# A nanobody against a DUF4844 domain-containing protein

The target was a DUF4844 domain-containing protein from a Bacteroidota bacterium.

Target sequence: MKKLLFFFISLFALHSVAVNKENKLQNNSPENIITGKLESFIKEKKFQPDEVLMYPGINSKPLKTKLTELVNESAKDFMQVAASNPSDESYQIKIKAGLERFNTYYSELSSEDLDRIYHYFEQLIEIVGLKNPGNYLKKWRYG

Starting nanobody, numbered sequentially: DVQLVESGGGLVQPGGSLRLSCAASESFLRILYMAWYRQGPGEQRELVAVINRYRNTYYADSVKGRFTISRDNAKNMVYLLMSNLRPEDTAVYYCNRVYLDPWGQGTQVTVSS

Predicted structure:
């Protein structure tokens, strides 16, 4: 919802009055809004029980920590694309690379875990407003 | 990009029923979580019901036993059957994929005598 975007823009404007003279366009750019959302995504705890999604969570702390790092690495990849050369193809390359990071953990992941990873990537796609994410995410989960 | 369109709202009397519809532009078999939310006057948007692609459901306590979420994968539709409606069910109702930002315009439900 645009309420969240408006709220973040307002907070930056209030905190940066002295700096706003120099950085006014940068603070309000679409890139800065995307980076703020990705930073918020990275800060959220991952793979927790979630009653709304009917997701049981991951009980093993080492596994939960590692998988969280992998999801957050993809969010950082998206930040790099947003800051440098955003295109559908640039994001699609990062989606593929990010999903491939889970391959060595496949035997430790339940169907619910795979669905949760899929949904984290849908959240990333939505955050950056990617019009054409390609087919790799769907192929990764559903063949 | 997935586009979601809500419909079926209206004015009903207490104790009445309505069925809300949500049409999706993408194949529903690849949409893991669909939900209905509502926002009453001066209130925060709240979750009403969720259905996953296996048709498992979750309901907010305030609507349990009165509302039923369902999905028709062939038509790419999600429904909310609302029964025994009360004035406190008055709200704009939205469908969305869970935890995703873009919201449609919603459909108004008004329960009033």
């Amino acid at each position: 919802m645009k309420k969240l975007l408006f709220f973040f823009i307002s907070l930056f404007a209030l905190h940066s009055v002295a700096v706003n003279k120099e950085n006014k366009l940068q603070n309000n750019s679409p890139e800065n809004i995307i980076t703020g959302k990705l930073e918020s995504f990275i800060k959220e705890k991952k793979f927790q029980p979630d009653e709304v999604l009917m997701y049981p969570g991951i009980n093993s702390k080492p596994l939960k920590t590692k998988l969280t790092e992998l999801v957050n690495e993809s969010a950082k990849d998206f930040m790099q694309v947003a800051a440098s050369n955003p295109s559908d193809e640039s994001y699609q390359i990062k989606i593929k690379a990010g999903l491939e990071r889970f391959n060595t953990y496949y035997s430790e992941l339940s169907s619910e875990d795979l669905d949760r990873i899929y949904h984290y990537f849908e959240q990333l796609i939505e955050i950056v407003g990617l019009k054409n994410p390609g087919n790799y995410l769907k192929k990764w989960r559903y063949g | 990009d997935v586009q979601l369109v809500e419909s079926g709202g209206g004015l009903v009397q207490p104790g009445g029923s309505l069925r809300l519809s949500c049409a999706a532009s993408e194949s529903f078999l690849r949409i893991l979580y669909m939900a209905w939310y509502r926002q009453g006057p001066g209130e925060q948007r709240e979750l009403v019901a969720v259905i996953n692609r296996y048709r498992n459901t979750y309901y907010a306590d305030s609507v349990k036993g009165r509302f039923t979420i369902s999905r028709d994968n062939a038509k790419n539709m999600v429904y909310l059957l609302m029964s025994n409606l009360r004035p406190e069910d008055t709200a704009v109702y939205y469908c969305n994929r869970v935890y995703l930002d873009p919201w449609g315009q919603g459909t108004q439900v008004t329960v009033s005598s």

All structures and binding effects were predicted from computer-generated interfaces, and none was measured.

## Step 1: L100->K

The binder's L100, in CDR3, rested against the target's H119, Q123 and E126. Predicted affinity following L100->K turned out lower, so the starting design remained the current lead.

Lysine formed a salt bridge with target E126, but leucine's packing disappeared, as did binder R97's own bridge to E126 and two CDR3 hydrogen bonds. The new charge pair probably just replaced an existing one while sacrificing a useful nonpolar surface.

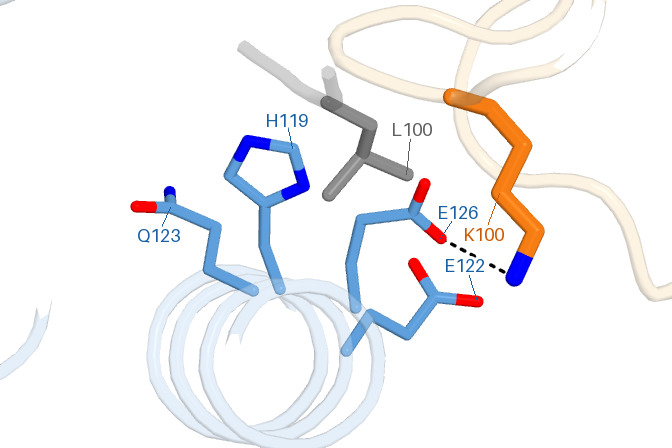
L100->K beside target H119, E122, Q123 and E126, with the old side chain gray, the new one orange and target residues blue. In every panel, a dashed line is a polar contact in that particular model; the description keeps to bonds found in a majority of the models.

## Step 2: Y54->K + Y58->R

In the binder's CDR2, Y54 hydrogen-bonded to target D115, and Y58 lay against target E51, V52 and M54. For the Y54->K + Y58->R variant, the predicted strength of binding grew, and it became the current lead.

Binder K54 formed a salt bridge with target E112 and a hydrogen bond to S111. Binder R58 paired with target E51, bonded to its backbone and stayed against M54. Positive side chains plausibly suited these acidic patches, though neither substitution could be credited alone.

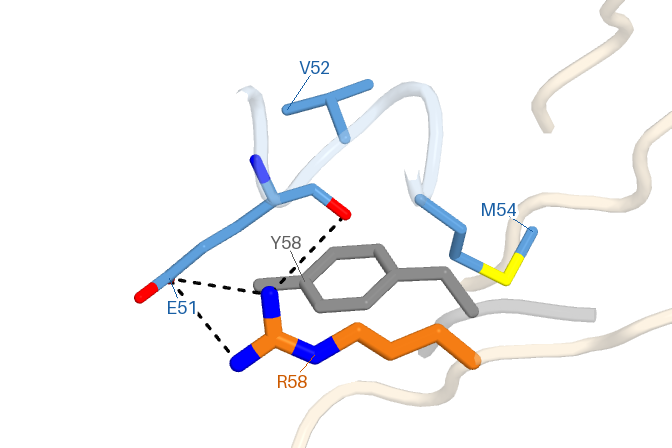
Y58->R with target E51, V52 and M54.

## Step 3: L32->P

The binder's L32, in CDR1, touched the target's D115 and Y118. With L32->P, affinity was expected to increase, and proline was carried forward.

Proline kept both partners, while binder Y33 gained contact with target D115 and binder V98 lost target V52. These small changes did not clearly explain the gain. Because its ring restricts the backbone, proline may have held CDR1 in a favorable shape.

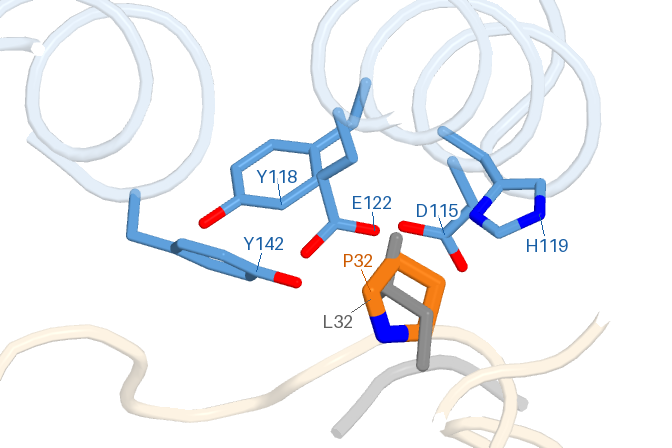
L32->P with target D115, Y118, H119, E122 and Y142.

## Step 4: D101->G

Next came D101->G in CDR3, where the binder's aspartate sat near the similarly charged target E126. Modelled binding was enhanced by the substitution, which joined the current lead.

Glycine's backbone hydrogen-bonded to target E126, and binder Y99 gained contact with target V52. Removing the carboxylate probably relieved repulsion, and glycine's flexibility may have helped the loop settle.

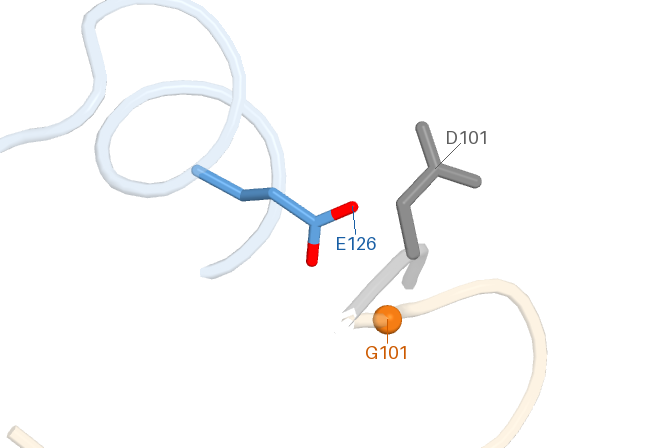
D101->G with target E126.

## Step 5: V98->Q + G101->K

In CDR3, the binder's V98 leaned on target L53 and made a backbone hydrogen bond to H119, while binder G101 bonded to target E126. Predicted affinity following V98->Q + G101->K turned out much lower, and both were discarded.

No reliable binding arrangement emerged, so contacts could not explain the loss. A polar group beside a leucine, or a long side chain replacing glycine, could each have disturbed the loop.

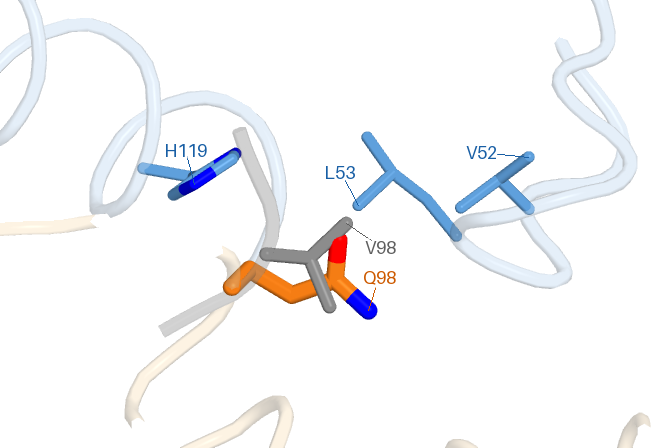
V98->Q with target V52, L53 and H119.

## Step 6: I31->F

The binder's I31, in CDR1, only grazed target E122. For the I31->F variant, the computed strength of binding stayed about the same, and the current lead kept isoleucine.

Phenylalanine made equally faint contact with target E122. The position apparently lay too near the edge of the interface for a larger ring to add much.

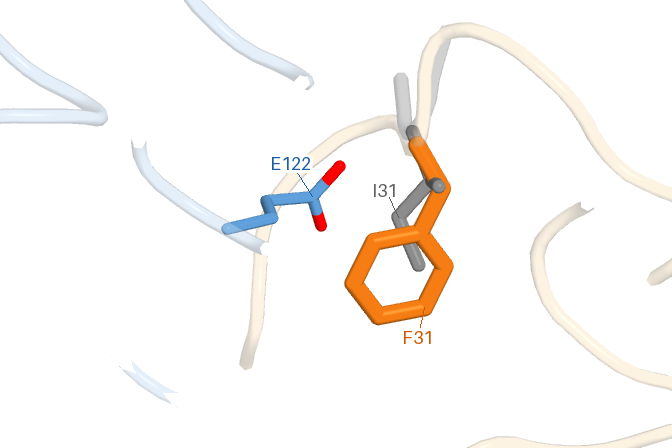
I31->F with target E122.

## Step 7: R58->L

The binder's R58 lay against target E51 and M54 and formed a salt bridge with E51. With R58->L, affinity was expected to stay roughly where it was, so arginine remained.

Leucine gave up the bridge and nestled against target V52 and M54. Nonpolar contact seemed to compensate for the charge pair, suggesting that this mixed patch accepted either chemistry.

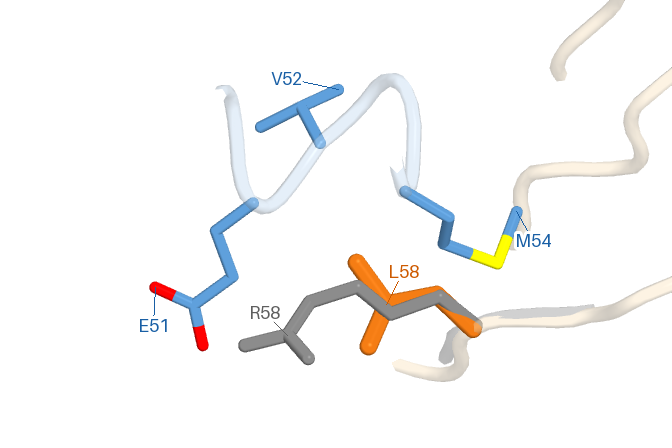
R58->L with target E51, V52 and M54.

## Step 8: V98->P

V98->P replaced the binder valine that touched target L53 and bonded through its backbone to H119. Modelled binding was essentially unaffected, and valine stayed.

Proline preserved both interactions and reached target V52, which binder Y99 no longer touched. A compact nonpolar residue appeared sufficient here.

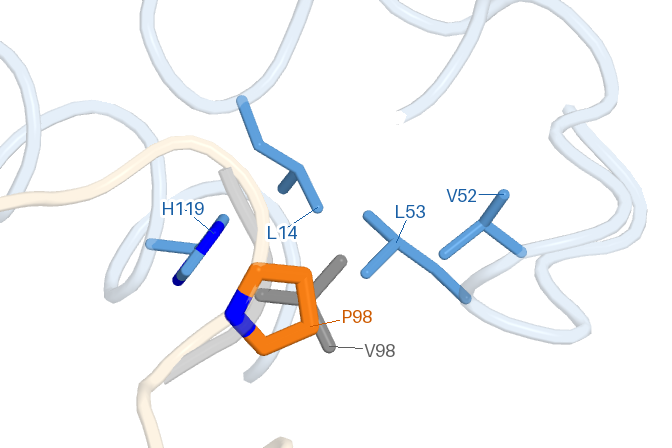
V98->P with target L14, V52, L53 and H119, the old binder laid onto the new pose.

## Step 9: L100->N

In the current lead, binder L100 rested against target E122, Q123 and E126. Predicted affinity following L100->N turned out far lower, and leucine was retained.

Asparagine merely brushed target E126, and binder Y33, V50 and R53 each lost a contact. Together with the lysine result, this suggested a need for nonpolar bulk. Although those target residues are polar, their side chains contain hydrocarbon stretches that leucine can cover.

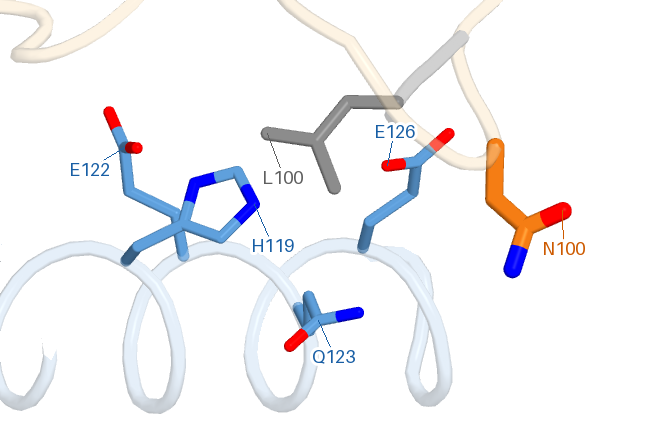
L100->N with target H119, E122, Q123 and E126.

## Step 10: R53->Q + Y99->A

The binder's R53, in CDR2, formed a salt bridge with target D115, bonded to S111 and touched Y142, while sitting near the positive R141. Binder Y99, in CDR3, hydrogen-bonded to target D50 and also contacted V52, L53 and H119. For the R53->Q + Y99->A variant, the predicted strength of binding shrank sharply, and neither was kept.

Glutamine made only a hydrogen bond to target Y142, alanine found no lasting partner, and binder V98 lost its bond to target H119. Removing the broad tyrosine ring was a plausible cause, but the pairing left this uncertain.

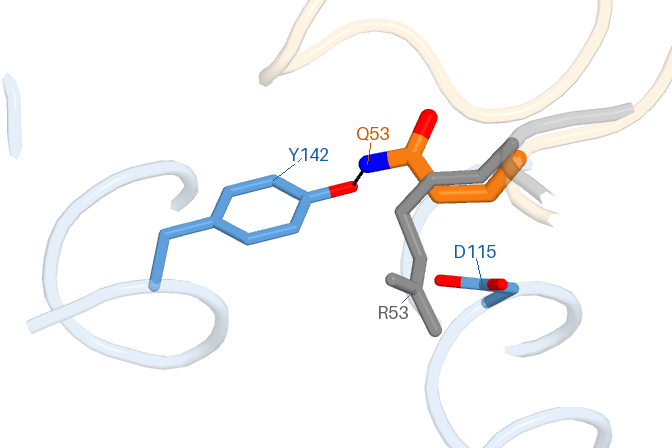
R53->Q with target D115 and Y142, the old binder laid onto the new pose.

## Step 11: P32->L + Y33->F

In CDR1, binder P32 touched target D115 and Y118. Binder Y33 contacted target L53, D115 and H119 and hydrogen-bonded to the backbone of R116. With P32->L + Y33->F, affinity was expected to decrease greatly, so the current lead stood.

The binder shifted on the target. Leucine added contact with target Y142, but phenylalanine, lacking a hydroxyl, lost the R116 bond and the D115 contact. Both the missing hydroxyl and the reversal of step 3 may have contributed.

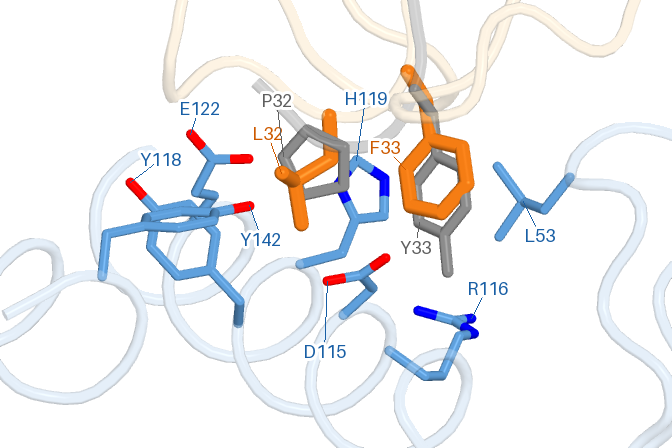
P32->L + Y33->F with target L53, D115, R116, Y118, H119, E122 and Y142.

## Step 12: I31->F + R53->G

I31->F + R53->G altered the binder isoleucine that grazed target E122 and the arginine that engaged target S111, D115 and Y142 close to R141. Modelled binding was enhanced, and both substitutions entered the current lead.

Phenylalanine lightly touched target E122 and Y142, and glycine scarcely reached D115. Elsewhere some contacts lapsed, while binder D1 gained a backbone bond to target K131, binder R30 moved its backbone bond from target Y142 to Y118, and binder Y33 settled against target R116.

Since I31->F alone had been neutral, R53->G probably drove the gain, although the two may have cooperated. Relief from crowding or from repulsion by target R141 may have outweighed the lost salt bridge.

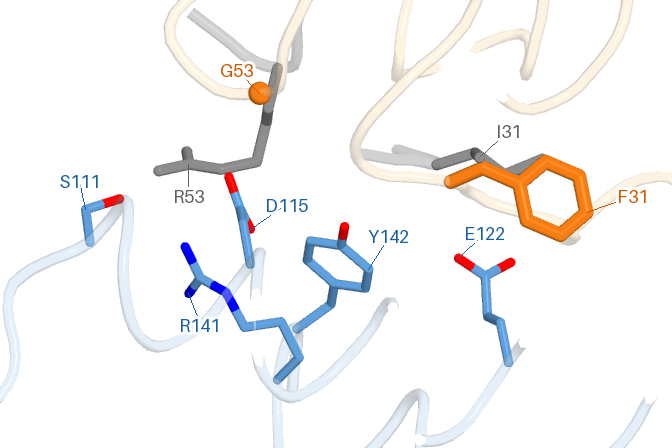
I31->F + R53->G with target S111, D115, E122, R141 and Y142.

## Step 13: Y33->G + G101->S

Binder Y33 now spanned target L53, D115, R116 and H119, and binder G101 still bonded to target E126. Predicted affinity following Y33->G + G101->S turned out much lower, and the pair was dropped.

Glycine retained only a faint touch on target L53. Serine added a hydrogen bond to target E126, but binder R97 lost its bridge there. The gap left by tyrosine was a likely cause, though serine could have shared the blame.

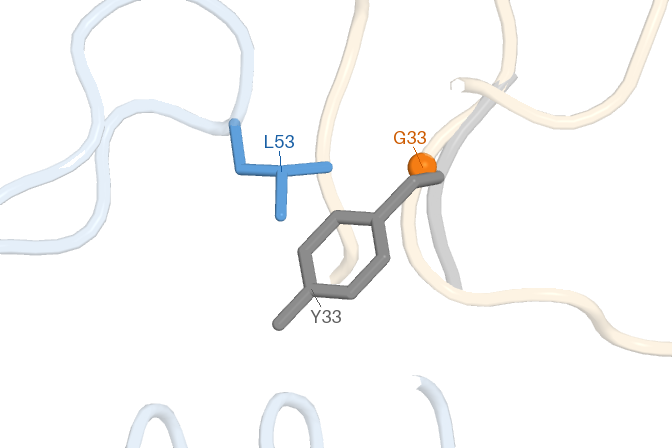
Y33->G with target L53, the old binder laid onto the new pose.

## Step 14: Y33->R

This step changed only binder Y33, with its broad contacts and its bond to the backbone of target R116. For the Y33->R variant, the computed strength of binding shrank markedly, and tyrosine stayed.

Arginine touched target L53 and bonded to its backbone, but lost D115, R116 and H119. The binder shifted, and several CDR2 contacts broke. Length and hydrogen-bonding ability apparently could not replace a flat ring tipped with a hydroxyl.

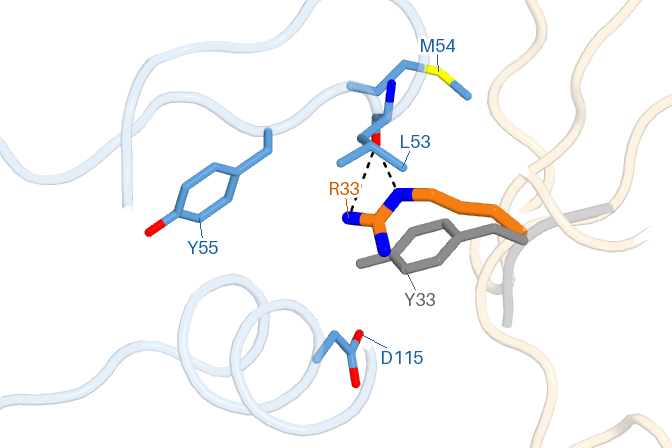
Y33->R with target L53, M54, Y55 and D115, the old binder laid onto the new pose.

## Step 15: R30->F + L100->N

The binder's R30, in CDR1, lay against target Y142 and made a backbone bond to Y118, while binder L100 covered target E122, Q123 and E126. With R30->F + L100->N, affinity was expected to decrease steeply, and neither was adopted.

Phenylalanine kept arginine's contacts and added target K138. Asparagine only skimmed its neighbors, and binder Y33 lost target R116. L100->N had already been costly alone, so it could account for the result, leaving the effect of R30->F unknown.

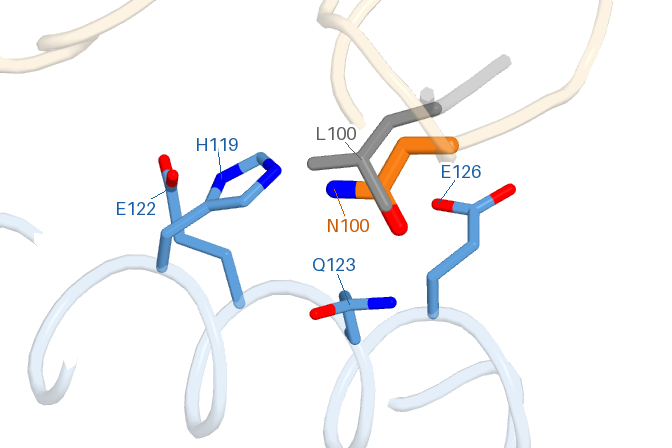
L100->N with target H119, E122, Q123 and E126.

## Step 16: F28->L + P32->L

F28->L + P32->L changed two binder CDR1 residues, the first just reaching target K138 and the second resting on target D115 and Y118. Modelled binding was greatly diminished, and the current lead was unchanged.

Binder L28 had no stable partner. Binder L32 again added target Y142, but binder R30 left Y142 for target E122, and binder Y33 lost target D115. This fitted the idea that proline organized the loop, although F28->L may also have mattered.

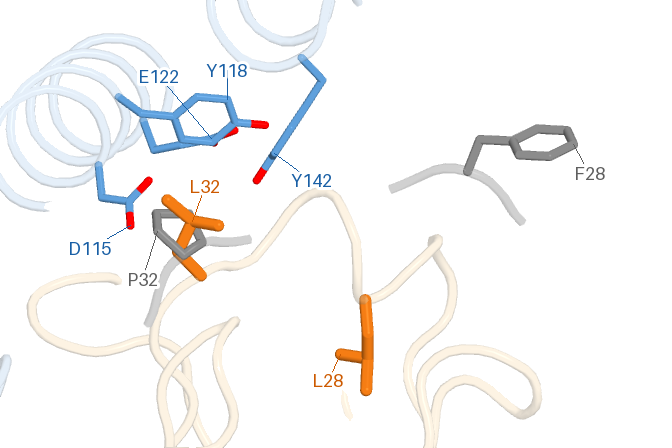
F28->L + P32->L with target D115, Y118, E122 and Y142.

## Step 17: L29->Q + G101->R

The binder's L29, in CDR1, brushed target K138, and the backbone of binder G101 bonded to target E126. Predicted affinity following L29->Q + G101->R turned out lower, and both were set aside.

Glutamine made firmer contact with target K138. Arginine kept the backbone bond and formed a salt bridge with target E126, but approached the positive target K37, while binder R97 lost its own bridge to E126. As in step 1, a new positive charge may have displaced an existing one, though the two substitutions were not separated.

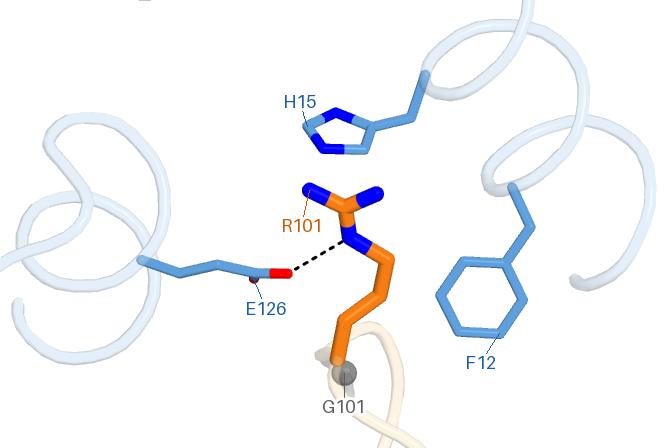
G101->R with target F12, H15 and E126, the old binder laid onto the new pose.

## The final design

The best design came from step 12 and carried I31->F + L32->P + R53->G + Y54->K + Y58->R + D101->G. It had a confidently modelled interface and was predicted to bind far better than the starting nanobody.

Final sequence: DVQLVESGGGLVQPGGSLRLSCAASESFLRFPYMAWYRQGPGEQRELVAVINGKRNTRYADSVKGRFTISRDNAKNMVYLLMSNLRPEDTAVYYCNRVYLGPWGQGTQVTVSS

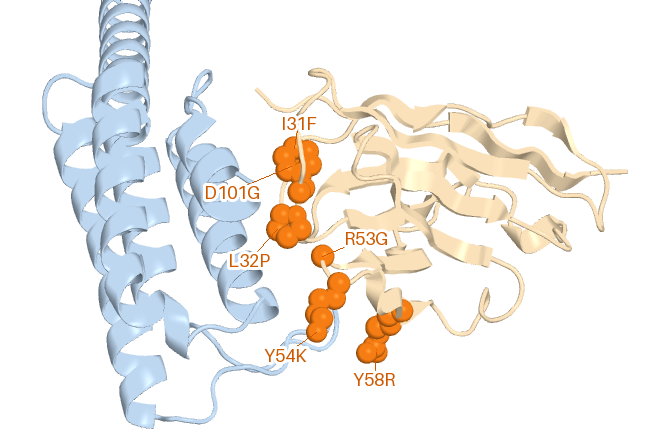
The whole final complex, with the target pale blue, the binder pale orange and side chains that differ from the start as orange spheres.

## What this target wants from a binder

The predictions favored tyrosine at binder position 33, spanning target L53 and the helical residues D115, R116 and H119, with proline beside it at 32. In CDR3 they favored leucine at 100 against target E122, Q123 and E126, and valine or proline at 98 beside target L53. Binder Y99 also seemed worth keeping for its contacts with target D50, L53 and H119, though it was never changed alone.

Positive side chains suited the acidic patches, with binder K54 facing target E112, binder R58 facing target E51, and binder R97 facing target E122 and E126. Leucine served about equally well at 58, and 31 accepted isoleucine or phenylalanine. Glycine was favored at 53 and 101, where the original side chains had approached like charges.

The predictions argued against polar replacements at binder position 100, aspartate at 101, and giving up Y33 or P32. They also discouraged extra positive residues aimed at target E126, where the new salt bridges came at the expense of the one binder R97 already made.